A binder for this site on the OmpA-like domain-containing protein of Chryseobacterium ginsenosidimutans has a mixed surface to cover. Greasy leucine side chains lie along a helix among polar and charged neighbors, next to a loop bearing both acidic and basic groups. The problem is to bury the first kind without leaving the second stranded, away from both water and a partner.

The target sequence was: MNVGEASQIASLAKGIDKKDPTLLDKEKWFTIENLYFETDSEKLKPGSEAQLDNIAKLLTAYPTLKLKLGGYTDNTGNEESNKTLSNLRAQSAKLYLMNLGIAADRIEAEGYGSQFPVCAENDTDECKAQNRRIAVRVLSW

The starting binder, a 113-residue nanobody, was: QVQLQESGGGLVQAGGSLRLSCAASGNILSNSAVGWYRQAPGKEREFVAAIFSRGGTLYADSVKGRFTISRDNAKNTVYLQMNSLKPEDTAVYYCASTAVPYWGQGTQVTVSS

In silico complex, binder last:
Amino acid sequence: MNVGEASQIASLAKGIDKKDPTLLDKEKWFTIENLYFETDSEKLKPGSEAQLDNIAKLLTAYPTLKLKLGGYTDNTGNEESNKTLSNLRAQSAKLYLMNLGIAADRIEAEGYGSQFPVCAENDTDECKAQNRRIAVRVLSW
Amino acid sequence: QVQLQESGGGLVQAGGSLRLSCAASGNILSNSAVGWYRQAPGKEREFVAAIFSRGGTLYADSVKGRFTISRDNAKNTVYLQMNSLKPEDTAVYYCASTAVPYWGQGTQVTVSS
């Protein structure tokens, strides 16, 4: 199953194909690259669904695979709002996968707000953009 | 500041039903995603259900088949119909929206065995 050579989702797919046991590490997350949301919204920007389509293909190719989606924000705004926004974004991504035929019990979704930044300074537009993300980890296969 | 107002909670016997309402001033709920969350004593707030701006719905596994989320745009209100209630559904229920940056006060649901 091809998910693109250079993406983090491609690395995930290779690890699943090789049965890499480190994928079950609770700290092993893969960012869904190029997935963009409208400002302060759970709506995906048009054309940003490609990596979700790839995740659906991976779930279809490996029928026992279960994944967790984590939603994240940058450090702007109220943290309670950030947890709500990140949760609704993760749930929206889950709904997208379900509309492609993936059973709901194969996908967990949780919002983490501004916790666990990937870019620690979180003070530039580029850093904030990296932190505004959905990531995925393997629960089981 | 605009706040969401939850209502409709109460004490109910196991197997019973309640309908919760989530309202705000203006039409802000008619075009935004709205989620229901709940928090039991000593636990973190957890996702229950959402209705999205384009009309899709999603439910936590623990409530699927028993709870139904809906939106009435004429009343600017989102509802959570809760059927077949169990003692483990006991919690304060909150609604939240991408359009409102604050939680409401919540509404207590207590399900007796």

Every structure and binding outcome here was predicted by computer, and none was measured. Numbering runs sequentially along each chain, not by an antibody scheme. A script chose the mutations, and each variant was compared with the parent sequence, meaning the best design up to that point.

At the start, the nanobody's framework met the target helix: Arg45 formed a salt bridge with target Glu80, Trp103 hydrogen-bonded to the same glutamate, Tyr37 hydrogen-bonded to Asn87, and Phe47 rested on Gln91. The binder's three CDR loops covered more of the helix and reached the target loop around Glu42.

The first variant changed Ala50 to Met in CDR2, and was predicted to bind worse than the parent sequence. The alanine had only grazed target Leu88, and the variant could not be placed on the target with confidence. Methionine suits a leucine chemically, so the likely trouble was lack of room.

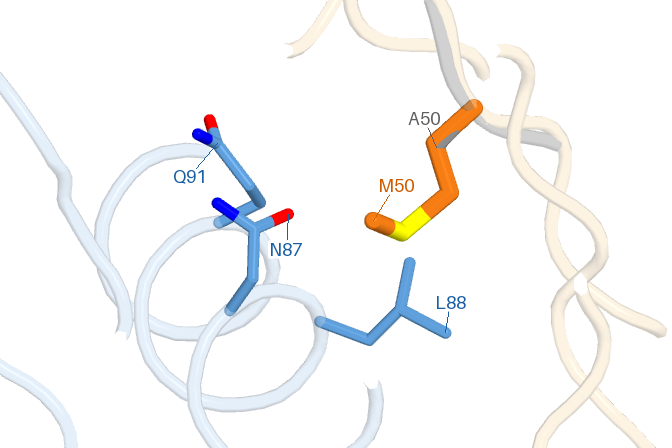
Ala50 to Met, overlaid on the parent's pose near Asn87, Leu88 and Gln91, with the old side chain gray, the new one orange and target residues blue. In every panel, a dashed line is a polar contact in that particular model; the description keeps to bonds found in a majority of the models.

The predicted effect of Phe52 to Thr with Ser53 to His, both in CDR2, was detrimental. Phe52 had lain against target Glu42, Gln91, Ser92 and Leu95, while Ser53 hydrogen-bonded to Glu42. No reliable pose emerged, and either lost nonpolar surface or disrupted hydrogen bonding could have been responsible.

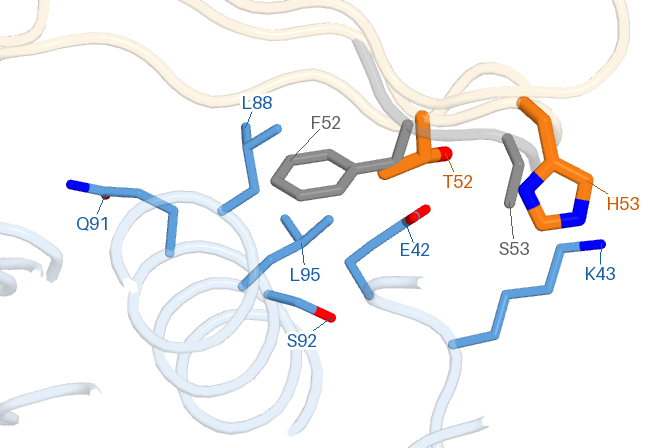
Phe52 to Thr and Ser53 to His, overlaid on the parent's pose near target Glu42, Gln91, Ser92 and Leu95.

The Ser97 to Arg mutant was expected to bind less avidly than its parent. This CDR3 serine had made no lasting contact, yet arginine left the binding mode uncertain. A long, charged side chain may have fitted poorly so near target Leu88.

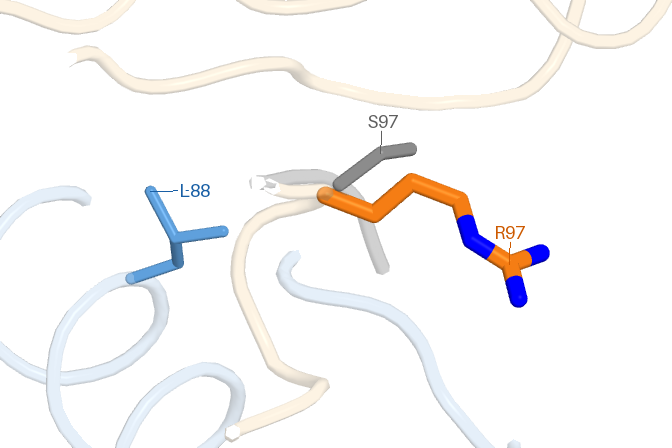
Ser97 to Arg, overlaid on the parent's pose beside target Leu88.

Between the parent and a variant changing Thr98 to Arg, the better predicted binder was the parent. The CDR3 threonine had nestled against target Ser41 and Leu88, whereas arginine gave no dependable pose. The target's nearby acidic residues apparently could not make up for replacing a compact side chain.

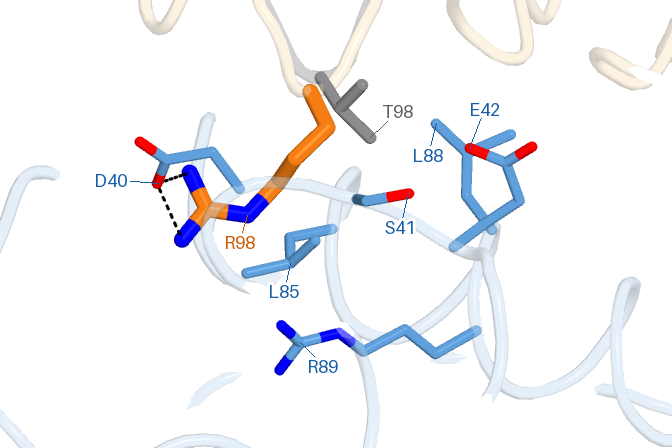
Thr98 to Arg, with target Asp40, Ser41, Glu42 and Leu88.

With Gly56 to Thr in CDR2 and Thr98 to Phe, modelled binding went down. Gly56 had just brushed target Leu95, and the variant found no convincing placement. Both arginine and phenylalanine may be too bulky for position 98, although here the mutation at 56 could share the blame.

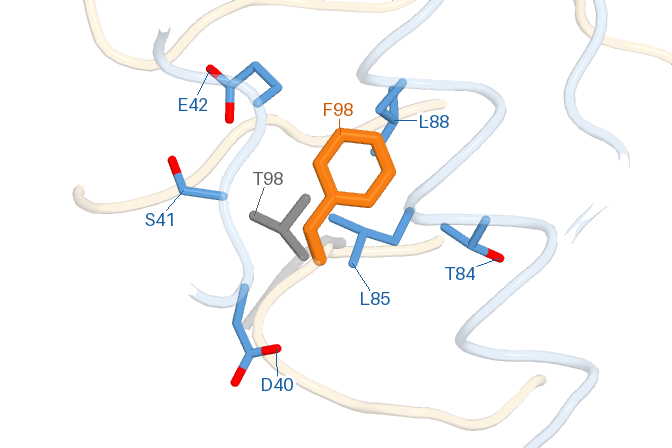
Thr98 to Phe, overlaid on the parent's pose near target Ser41, Leu85 and Leu88.

Following Leu58 to Asn in CDR2, the complex showed impaired predicted binding. Leucine had rested against target Gln91, Lys94 and Met98, and the pose became uncertain without it. Asparagine is similar in size but polar, suggesting that this spot wanted hydrocarbon against the methionine and the stems of the other side chains.

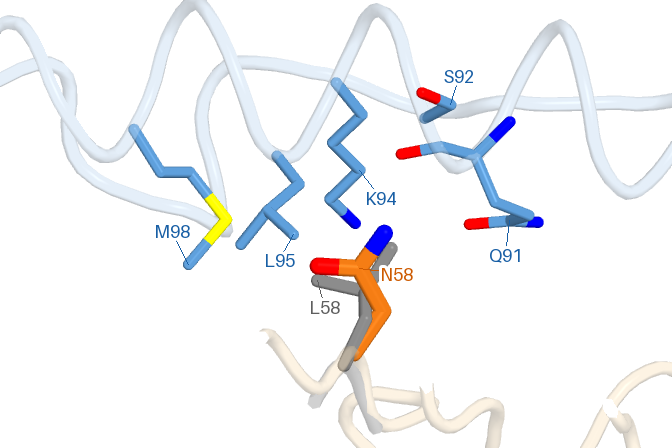
Leu58 to Asn, overlaid on the parent's pose near target Gln91, Lys94 and Met98.

Relative to the parent, Ala96 to Asp with Pro101 to Leu, both in CDR3, was predicted to bind worse. Ala96 had lightly touched target Thr84, and Pro101 had made a backbone hydrogen bond to Ser81. The variant had no trustworthy pose, perhaps from burying a charge or from losing the proline's hold on loop shape.

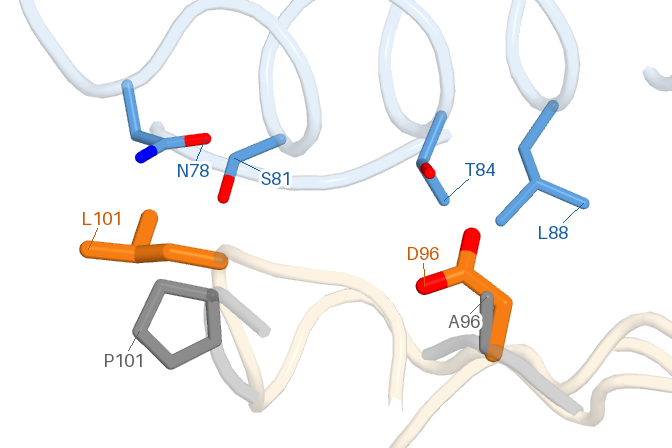
Pro101 to Leu and Ala96 to Asp, overlaid on the parent's pose near target Ser81, Thr84 and Leu88.

The computed effect of Ser53 to Gly with Ser97 to Gly was favorable, and this variant became the parent sequence. Position 53 gave up its hydrogen bonds and only grazed target Glu42, but Gly97 came within light reach of Thr84 and Leu88, and Pro101 now leaned on Ser81. Glycine may have let CDR3 settle closer to the helix, though the two mutations were not tested separately.

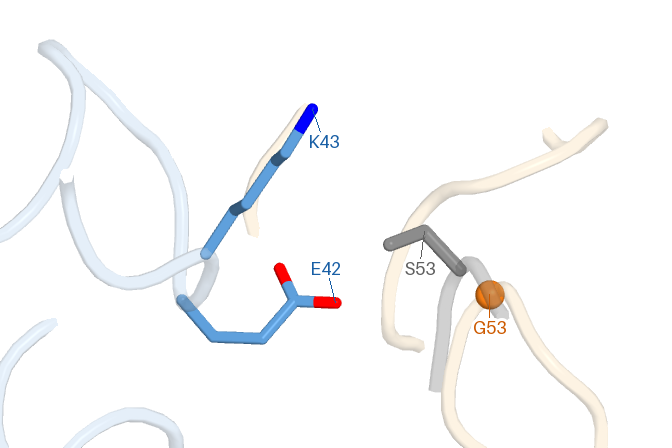
Ser53 to Gly, with target Glu42 and Lys43.

A mutant combining Ala33 to Gly and Gly35 to Arg in CDR1 was expected to bind far less avidly. Ala33 had touched target Glu42 and Leu88, with a backbone hydrogen bond to the glutamate, while Gly35 skimmed Leu88. No credible pose remained; arginine plausibly crowded the leucine, and losing the alanine's methyl group may have added to the cost.

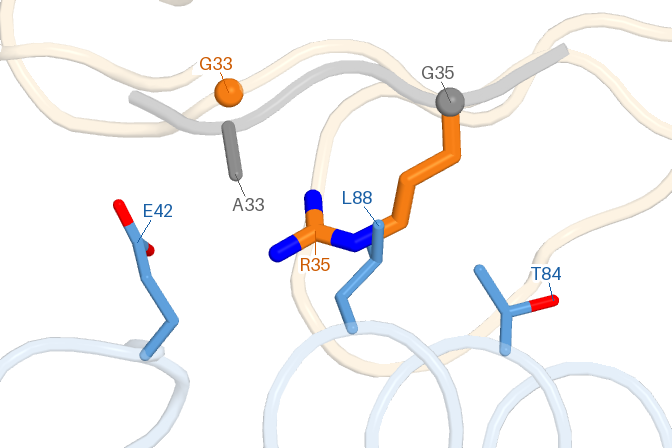
Gly35 to Arg and Ala33 to Gly, overlaid on the parent's pose near target Glu42, Thr84 and Leu88.

Between the parent and a variant carrying Gly53 to Ser and Arg54 to Trp in CDR2, the better predicted binder was the variant, which was carried forward. The restored serine regained its hydrogen bonds to target Glu42. Tryptophan lay against that glutamate too, where arginine had made no stable contact, although Leu58 slipped off target Leu95. Either mutation could have supplied the gain.

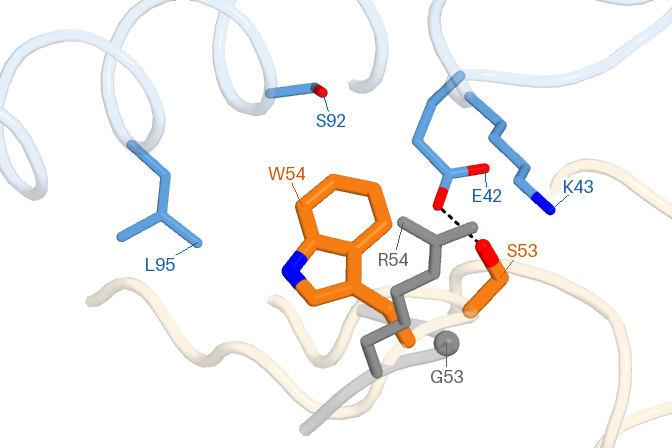
Arg54 to Trp and Gly53 to Ser, with target Glu42, Lys43, Ser92 and Leu95.

With Ala33 to Lys and, in CDR2, Thr57 to Trp, modelled binding fell sharply. Ala33 had sat against target Glu42, and Thr57 at the fringe of Leu95. Lysine might have paired with the glutamate, but the variant could not be reliably placed, possibly because one or both replacements were too large.

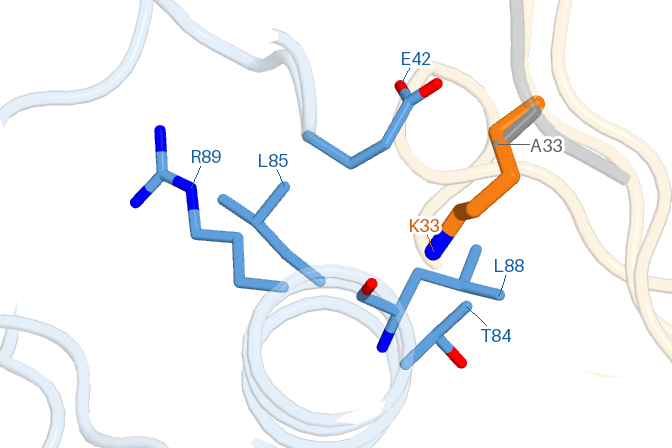
Ala33 to Lys, overlaid on the parent's pose near target Glu42 and Leu88.

Following Phe52 to Arg and Ala96 to Gln, predicted binding was severely impaired, with no clear pose. Arginine replaced a ring that covered target Leu95 and its neighbors, and glutamine replaced a methyl group close to Thr84 and Leu88. Both put polar groups beside a leucine, a plausible cost.

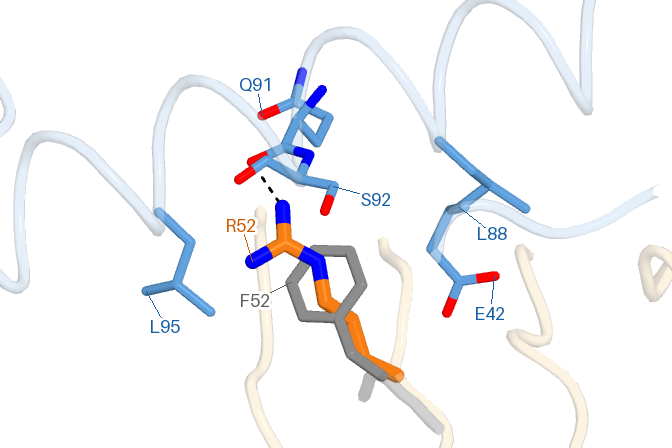
Phe52 to Arg, with target Glu42, Leu88, Gln91, Ser92 and Leu95.

The variant with Phe52 to Leu alone was predicted to bind better, and became the new parent. Leucine kept the contacts with target Glu42, Ser92 and Leu95 but let go of Gln91. Around it, Ala33 settled on Leu88, Leu58 returned to Leu95, and Pro101 gained a backbone hydrogen bond to Thr84. Meanwhile Trp54 left Glu42, Leu58 left Met98, and Thr98 left Leu85. A smaller, still nonpolar side chain seems to have allowed a better overall seating.

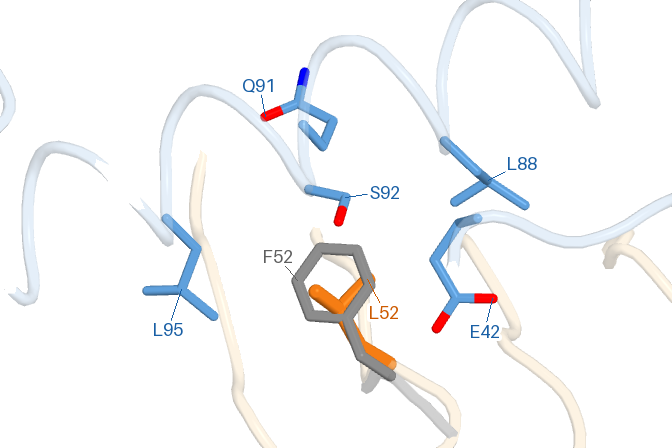
Phe52 to Leu, with target Glu42, Leu88, Gln91, Ser92 and Leu95.

The computed effect of Ala33 to Asp with Tyr102 to Pro in CDR3 was strongly detrimental. Ala33 had fitted against target Glu42 and Leu88, and Tyr102 against Asn78. The pose became uncertain, perhaps because aspartate repelled the glutamate or because proline distorted the loop.

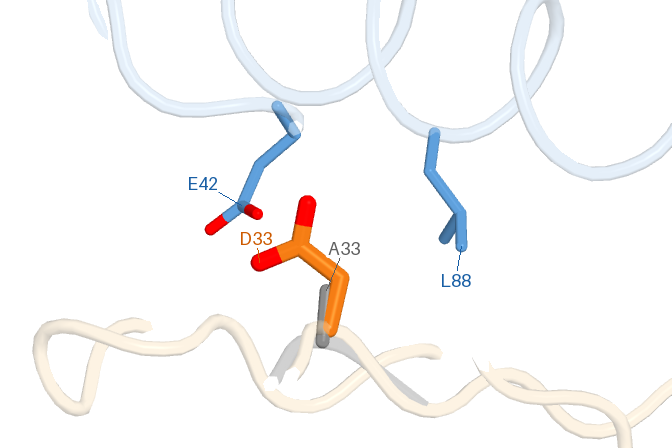
Ala33 to Asp, overlaid on the parent's pose near target Glu42 and Leu88.

The mutant with Leu52 to Arg and Gly97 to Asn was expected to bind much less avidly, and had no well-supported pose. Arginine again displaced a nonpolar partner of target Leu95, while asparagine added bulk where glycine had skirted Thr84 and Leu88. Either could explain the drop.

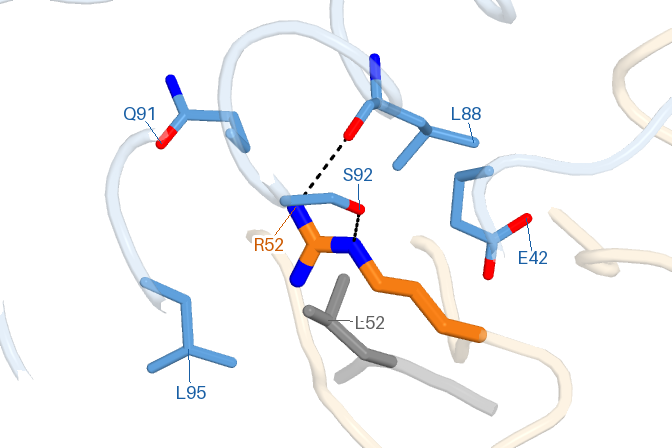
Leu52 to Arg, with target Glu42, Leu88, Gln91, Ser92 and Leu95.

Between the parent and a variant with Thr57 to Glu and Gly97 to His, the parent was by far the better predicted binder. Both original residues had touched the target only lightly, and the variant's placement was unreliable. Crowding by histidine would fit the other enlargements at 97, but glutamate's part remained unknown.

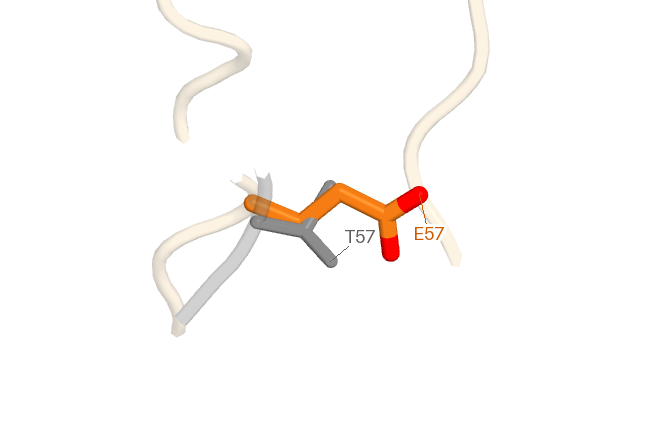
Thr57 to Glu, with no target residue near enough to be drawn.

With Trp54 to Gly, modelled binding went up, and the mutation was kept. Tryptophan had by then been resting on target Leu95, whereas glycine made no persistent contact. The contacts do not explain the gain, though glycine may have eased the turn in CDR2.

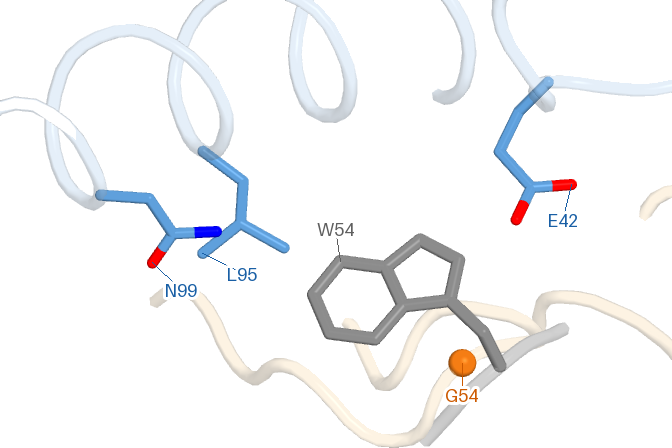
Trp54 to Gly, with target Glu42, Leu95 and Asn99.

That variant was the best overall, with a confidently modelled interface and far better predicted binding than the start. It differed from the starting nanobody by Phe52 to Leu, Arg54 to Gly and Ser97 to Gly, each a move to a smaller residue.

The final sequence was: QVQLQESGGGLVQAGGSLRLSCAASGNILSNSAVGWYRQAPGKEREFVAAILSGGGTLYADSVKGRFTISRDNAKNTVYLQMNSLKPEDTAVYYCAGTAVPYWGQGTQVTVSS

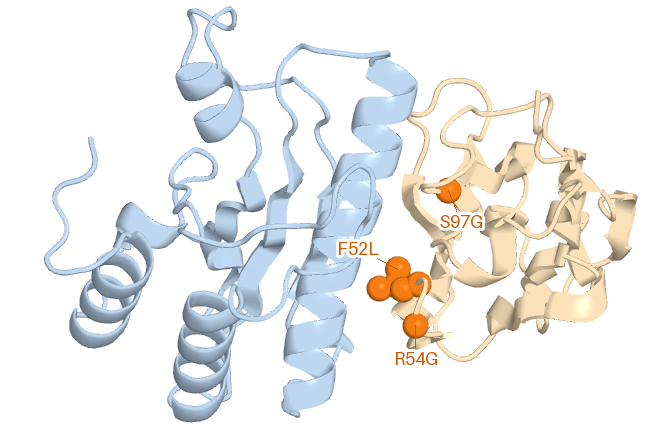
The final complex, with the target pale blue, the binder pale orange and side chains that differ from the start as orange spheres.

For this target, the predictions favor a close fit made with modest side chains. They favor nonpolar residues at binder positions 52 and 58 to cover target Leu95, with leucine preferred to phenylalanine at 52. Around target Thr84 and Leu88 they favor compact residues: Ala33, Gly35, Ala50, Ala96, Gly97 and Thr98, although several of these were varied only in pairs. Ser53 supplied hydrogen bonds to target Glu42, Pro101 met Ser81 and Thr84, and position 54 needed no contact at all. The framework's Tyr37, Arg45, Phe47 and Trp103 held Asn87, Glu80 and Gln91 in the final model, but were never varied.

The predictions argue against adding bulk or charge near target Leu88, and against polar replacements at binder positions 52 and 58. They also give no support to reaching for the acidic loop with arginine or lysine, since every variant that introduced either was predicted to bind worse.